# Mutations at the interface of a minibinder with 3-hydroxyacyl-ACP dehydratase

Target, 3-hydroxyacyl-ACP dehydratase from Campylobacterales: MKLLKDLFTLEEKSDYSYVISLANKSHPVFKAHFLGNEILAGFLQIDIVSLLMCHKITLIKKAKFLEVIRPKDVLKFDITSKDNIKYKVIIYKENKKMSEIIYEI

Starting minibinder, 64 residues: LKVEIEKDEDGKIIIIRVYDDDGNEKSEVEEPREYLESPEPFRFTVENYTVIVDKDKKVTITKN

The site comprised the target's strand residues T58 to F65, the adjoining loop residues I57 and L66 to I69, a helical surface (G42, F43, Q45, D47), and loops bearing A32, H33 and I39 to A41. The binder's third and fourth strands paired with the target's backbone, and its helix lay beside the loops.

All structures and effects on binding were predicted computationally, and none was measured in an experiment. Each trial mutated the best design up to that point, called the baseline, and was compared with it.

## The surface around target F65

Trial 1 introduced F42H in the binder's fourth strand, where phenylalanine had rested against target G42, F43 and F65. The mutation was computed to be favorable and entered the baseline. Histidine kept the contacts with G42 and F43; meanwhile, binder Y35 reached target G42, binder P39 reached target A32, and binder E40 left target H33. A smaller, more polar ring may have let the neighboring residues settle better.

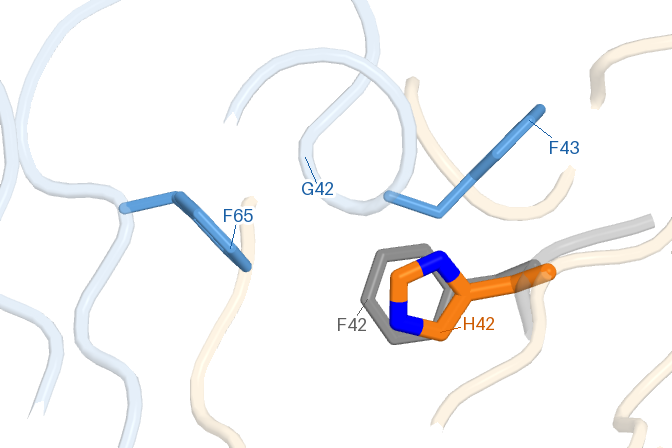
F42H beside target G42, F43 and F65, with the old side chain in gray, the new one in orange and target residues in blue. The close-ups each come from a single predicted structure, whose polar contacts are dashed; some don't hold up in repeat predictions, and the text doesn't count them.

In trial 2, E30P replaced a third-strand glutamate that lay against target K64 and formed backbone hydrogen bonds with target A63 and F65. It was computed to be strongly unfavorable and was discarded. No reliable pose emerged. Proline lacks an amide hydrogen and restricts the backbone, so it probably disrupted the strand pairing.

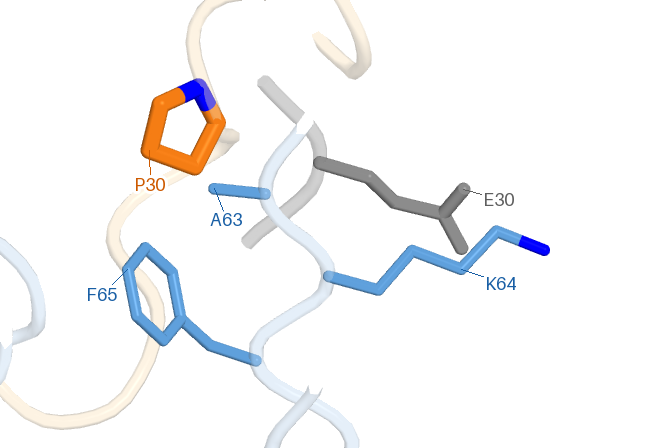
E30P superimposed on the baseline pose, with target A63, K64 and F65.

Trial 3 tested Y35R in the binder's helix. The tyrosine had contacted target I39, A41, G42 and F65 while hydrogen bonding to target Q45 and the L40 backbone. Arginine was computed to be highly unfavorable, and the baseline stood. The variant could not be placed with confidence; a flexible, charged side chain was presumably a poor substitute for a ring in this largely nonpolar niche.

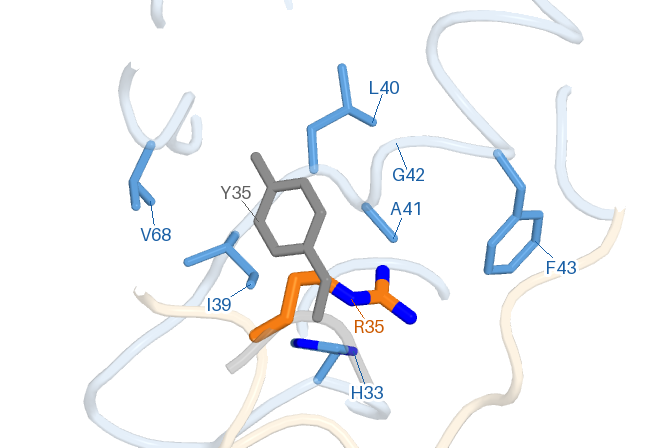
Y35R overlaid on the baseline pose, among target residues including I39, L40, A41 and G42.

## The binder's helix and flanking strands

E37D, in trial 4, shortened a helix residue that only grazed target F34. The change was computed to be neutral and was not kept. Aspartate made the same marginal contact, consistent with a peripheral position. The hydrogen bond from binder Y35 to the target L40 backbone disappeared at no evident cost.

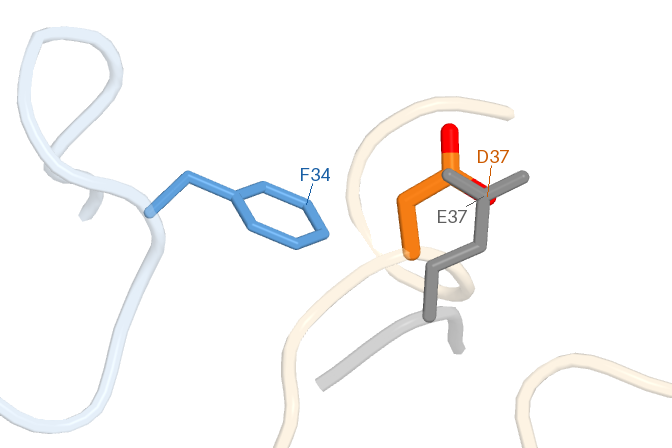
E37D next to target F34.

Trial 5 made T45S in the fourth strand, where threonine touched target T58 and paired with the backbone of target I60. With the effect computed to be neutral, threonine stayed. Serine preserved both interactions, suggesting that the threonine methyl group contributed little.

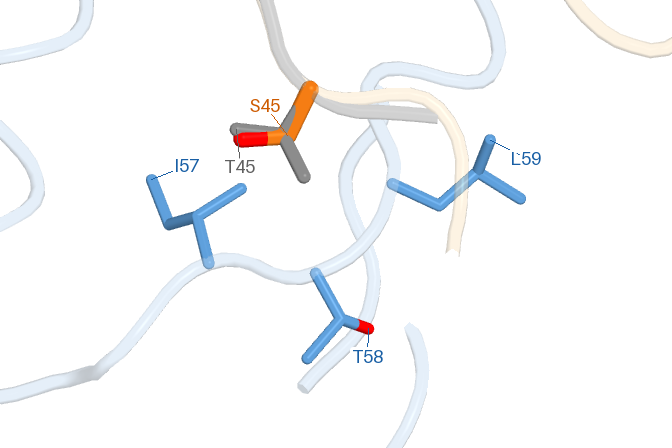
T45S with target I57, T58 and L59.

In trial 6, E31M altered a third-strand residue lying against target F65. Methionine was computed to be favorable and was carried forward. It met the same phenylalanine, although binder Y35 lost its hydrogen bond to the target L40 backbone. A nonpolar, sulfur-containing side chain likely suited the aromatic ring better than a carboxylate did.

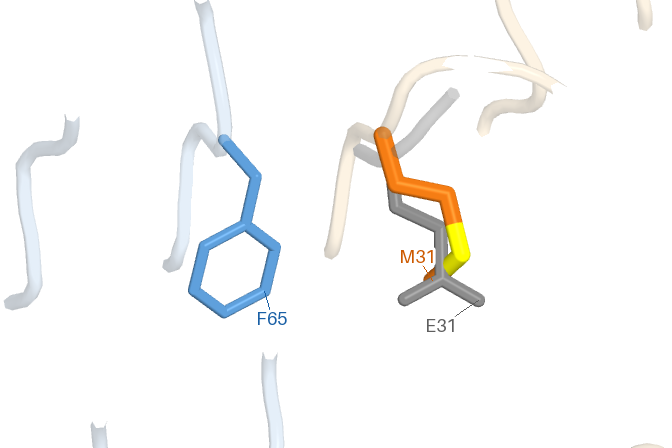
E31M beside target F65.

Trial 7 applied T45A to the threonine that contacted target T58 and the I60 backbone. This mutation, computed to be favorable, joined the baseline. The contacts were unchanged and did not explain the gain. Since serine had been neutral, removal of the hydroxyl may have mattered more than the reduction in size.

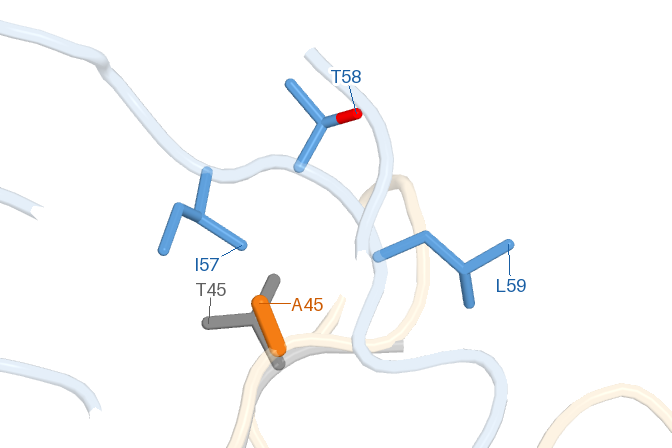
T45A with target I57, T58 and L59.

Trial 8 introduced P32L in the third strand, where proline had leaned on target F65. The substitution was computed to be favorable and was retained. Leucine formed a backbone hydrogen bond with F65 and packed against target L66 and E67. Binder I13 also reached L66, and binder Y35 gained contact with E67 while losing target G42. Supplying an amide hydrogen probably extended the strand pairing, with the added packing perhaps helping as well.

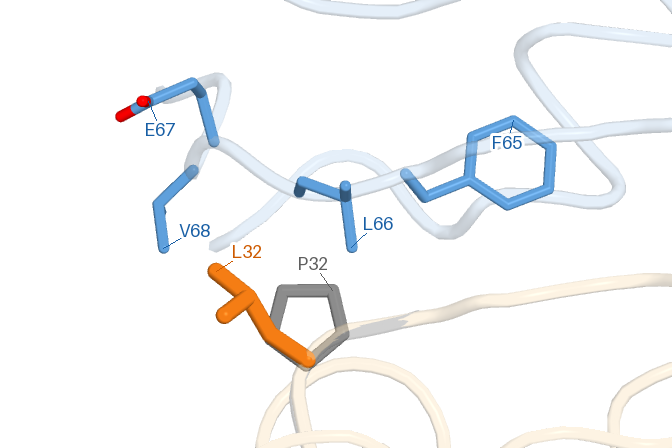
P32L alongside target F65, L66, E67 and V68.

## The target's H33 loop and I60 strand

Trial 9 combined P39I+R43I. Binder P39 had contacted target A32 and H33, while binder R43 had lain against target F43 and formed a salt bridge with target D47. The pair was computed to be unfavorable and was dropped. Binder I39 kept only the A32 contact, and binder I43 scarcely reached F43, although binder S38 gained packing against H33. Loss of the salt bridge was a plausible cause, but neither mutation was tested alone.

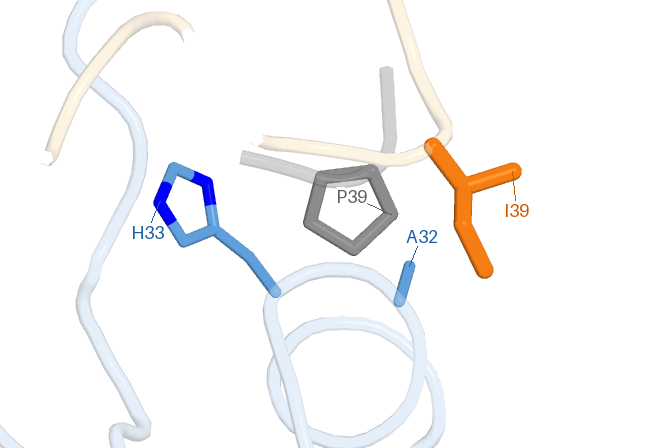
P39I near target A32 and H33.

In trial 10, V29Y enlarged a third-strand residue that touched target A63 and F65. Tyrosine was computed to be unfavorable, so valine remained. The new side chain kept those contacts and added target I46 and I60. Additional contact thus brought no predicted benefit, possibly because the ring crowded the interface or buried an unpaired hydroxyl.

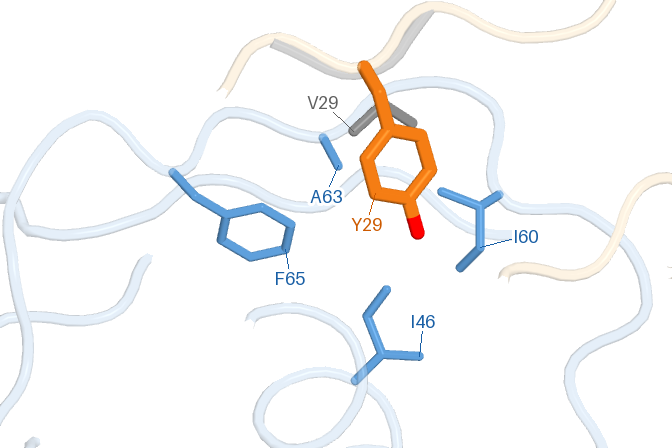
V29Y among target I46, I60, A63 and F65.

K26H+F44N, in trial 11, changed a third-strand lysine that skimmed target L59, I60 and K61, and a fourth-strand phenylalanine seated against I60. Together they were computed to be strongly unfavorable and were rejected. The prediction gave no dependable arrangement of the complex. Losing hydrophobic packing at binder position 44 seemed the likelier cause, though a contribution from the histidine could not be excluded.

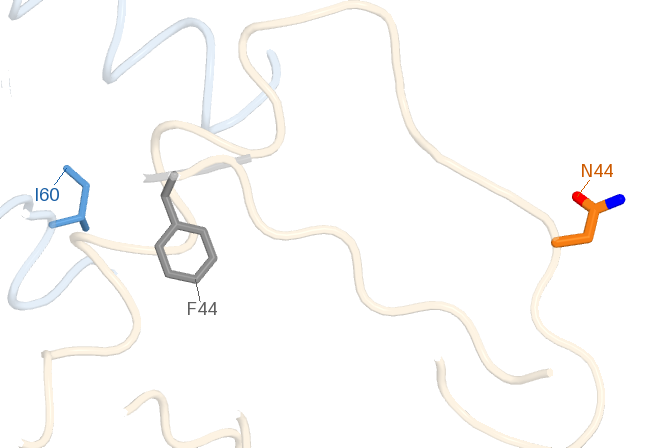
F44N superimposed on the baseline pose, with target I60.

Trial 12 placed N48G in a binder loop, at a residue with no persistent target contact. It was computed to be neutral, leaving the baseline as it was. Glycine brushed target T58, and binder E47 gained contact with target L59, but these additions at the edge of the site apparently counted for little.

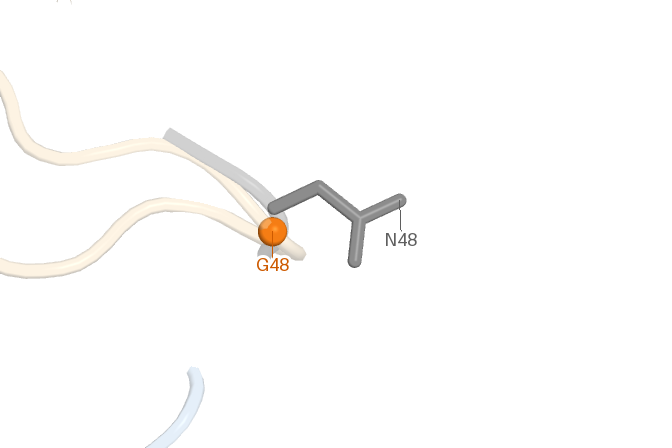
N48G, with no target residue near enough to be shown.

Trial 13 made K26L, at the lysine loosely touching target L59, I60 and K61. This too was computed to be neutral and was not adopted. Leucine engaged the same residues just as lightly. Such tolerance supported, without proving, the inference that F44N had driven the result of trial 11.

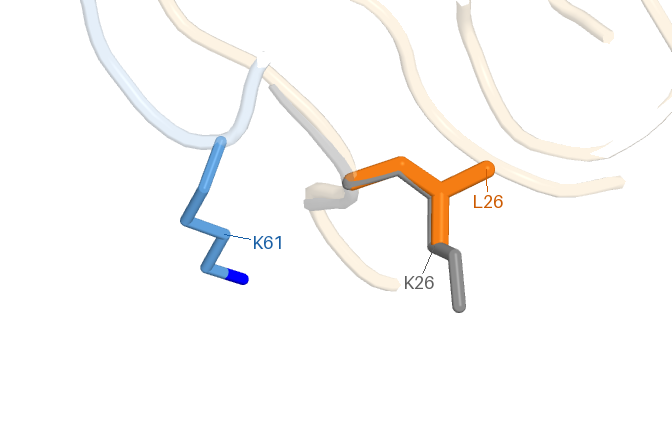
K26L near target K61.

Trial 14 introduced S38L+T62V. The binder's loop serine had made only glancing contact with target H33, I39 and A41, and its sixth-strand threonine had no consistent contact. The combination was computed to be favorable and became the baseline. Leucine packed against H33, I39 and A41, whereas valine still had no steady partner on the target. Better coverage of this mostly nonpolar patch was the likely explanation, although the mutations were not separated and T62V might have acted through the binder's fold.

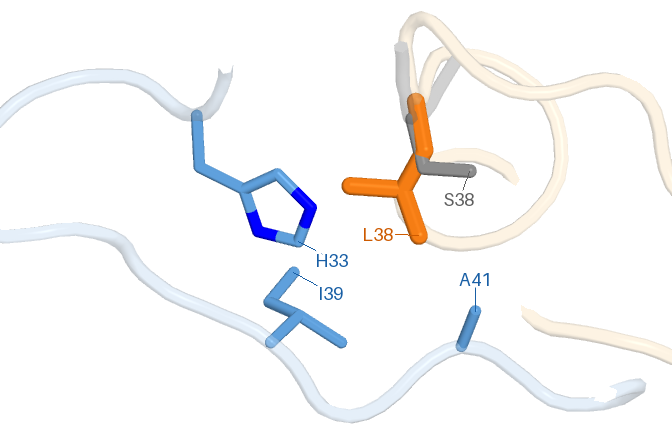
S38L with target H33, I39 and A41.

In trial 15, E28D+R43Q changed a third-strand glutamate paired with the backbone of target K61 and A63, and the arginine that engaged target F43 and D47. The variant was computed to be highly unfavorable and was set aside. Aspartate retained the backbone bonds, but glutamine lost the salt bridge and most contact with F43, and binder V29 parted from target F65. As in trial 9, removing the arginine may have been costly; aspartate's low preference for strands could have added to the penalty.

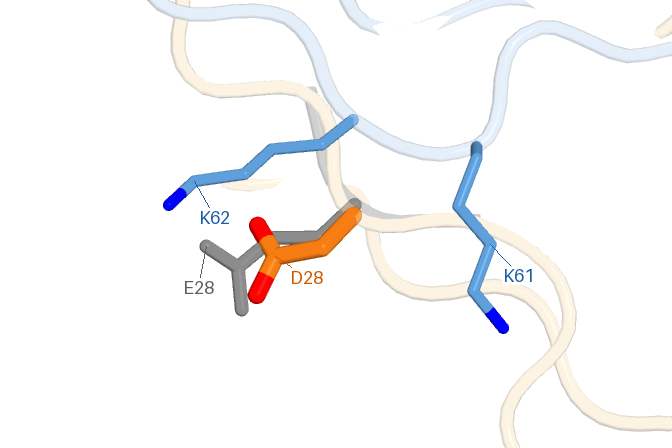
E28D beside target K61 and K62.

Trial 16 tested L32V+A45V. Binder L32 had bonded to the target F65 backbone and touched target L66 and E67; binder A45 had bonded to the target I60 backbone and touched target T58. The net effect was computed to be neutral, and neither mutation was kept. Backbone pairing survived at both positions. Binder V32 lost the E67 contact, binder V45 added target I57 and L59, and binder E40 gained a hydrogen bond to target H33. Gains and losses may have canceled, or both mutations may have mattered little.

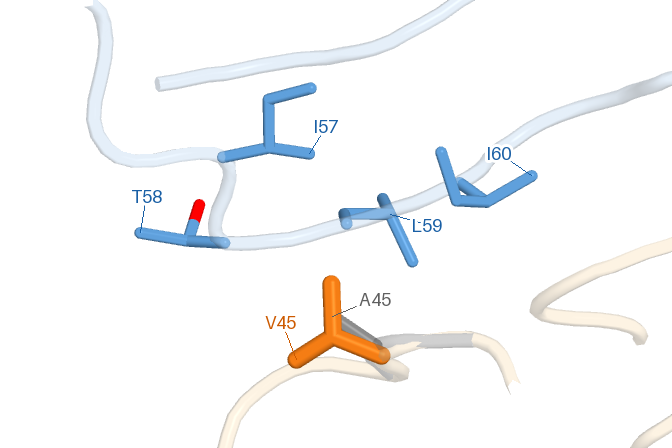
A45V with target I57, T58, L59 and I60.

## The interface as a whole

The best design came from trial 14 and carried E31M+P32L+S38L+F42H+T45A+T62V. It was computed to be far more favorable than the starting design, and its interface was predicted with confidence.

Final sequence: LKVEIEKDEDGKIIIIRVYDDDGNEKSEVEMLREYLELPEPHRFAVENYTVIVDKDKKVTIVKN

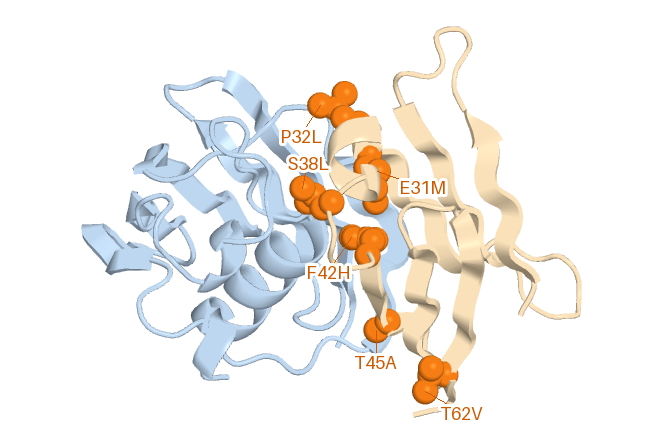
The final complex, with the target in pale blue, the binder in pale orange and side chains that differ from the start as orange spheres.

The predictions favored a binder that paired with the target's backbone from T58 to F65, through binder positions 28, 30, 32, 45 and 47. Around target F65, they preferred nonpolar binder side chains of suitable size: a compact valine at 29, methionine at 31 and an aliphatic residue such as leucine at 32. Toward the target's helix and loops, they favored the binder's tyrosine at 35, histidine at 42 and a probable gain from leucine at 38, while position 45 did best with a small side chain lacking a hydroxyl. Paired mutations also suggested keeping arginine at binder position 43, opposite target D47, and a hydrophobic ring at 44, against target I60. The predictions argued against proline at binder positions 30 and 32, a bulky tyrosine at 29, arginine at 35 and, less certainly, aspartate at 28.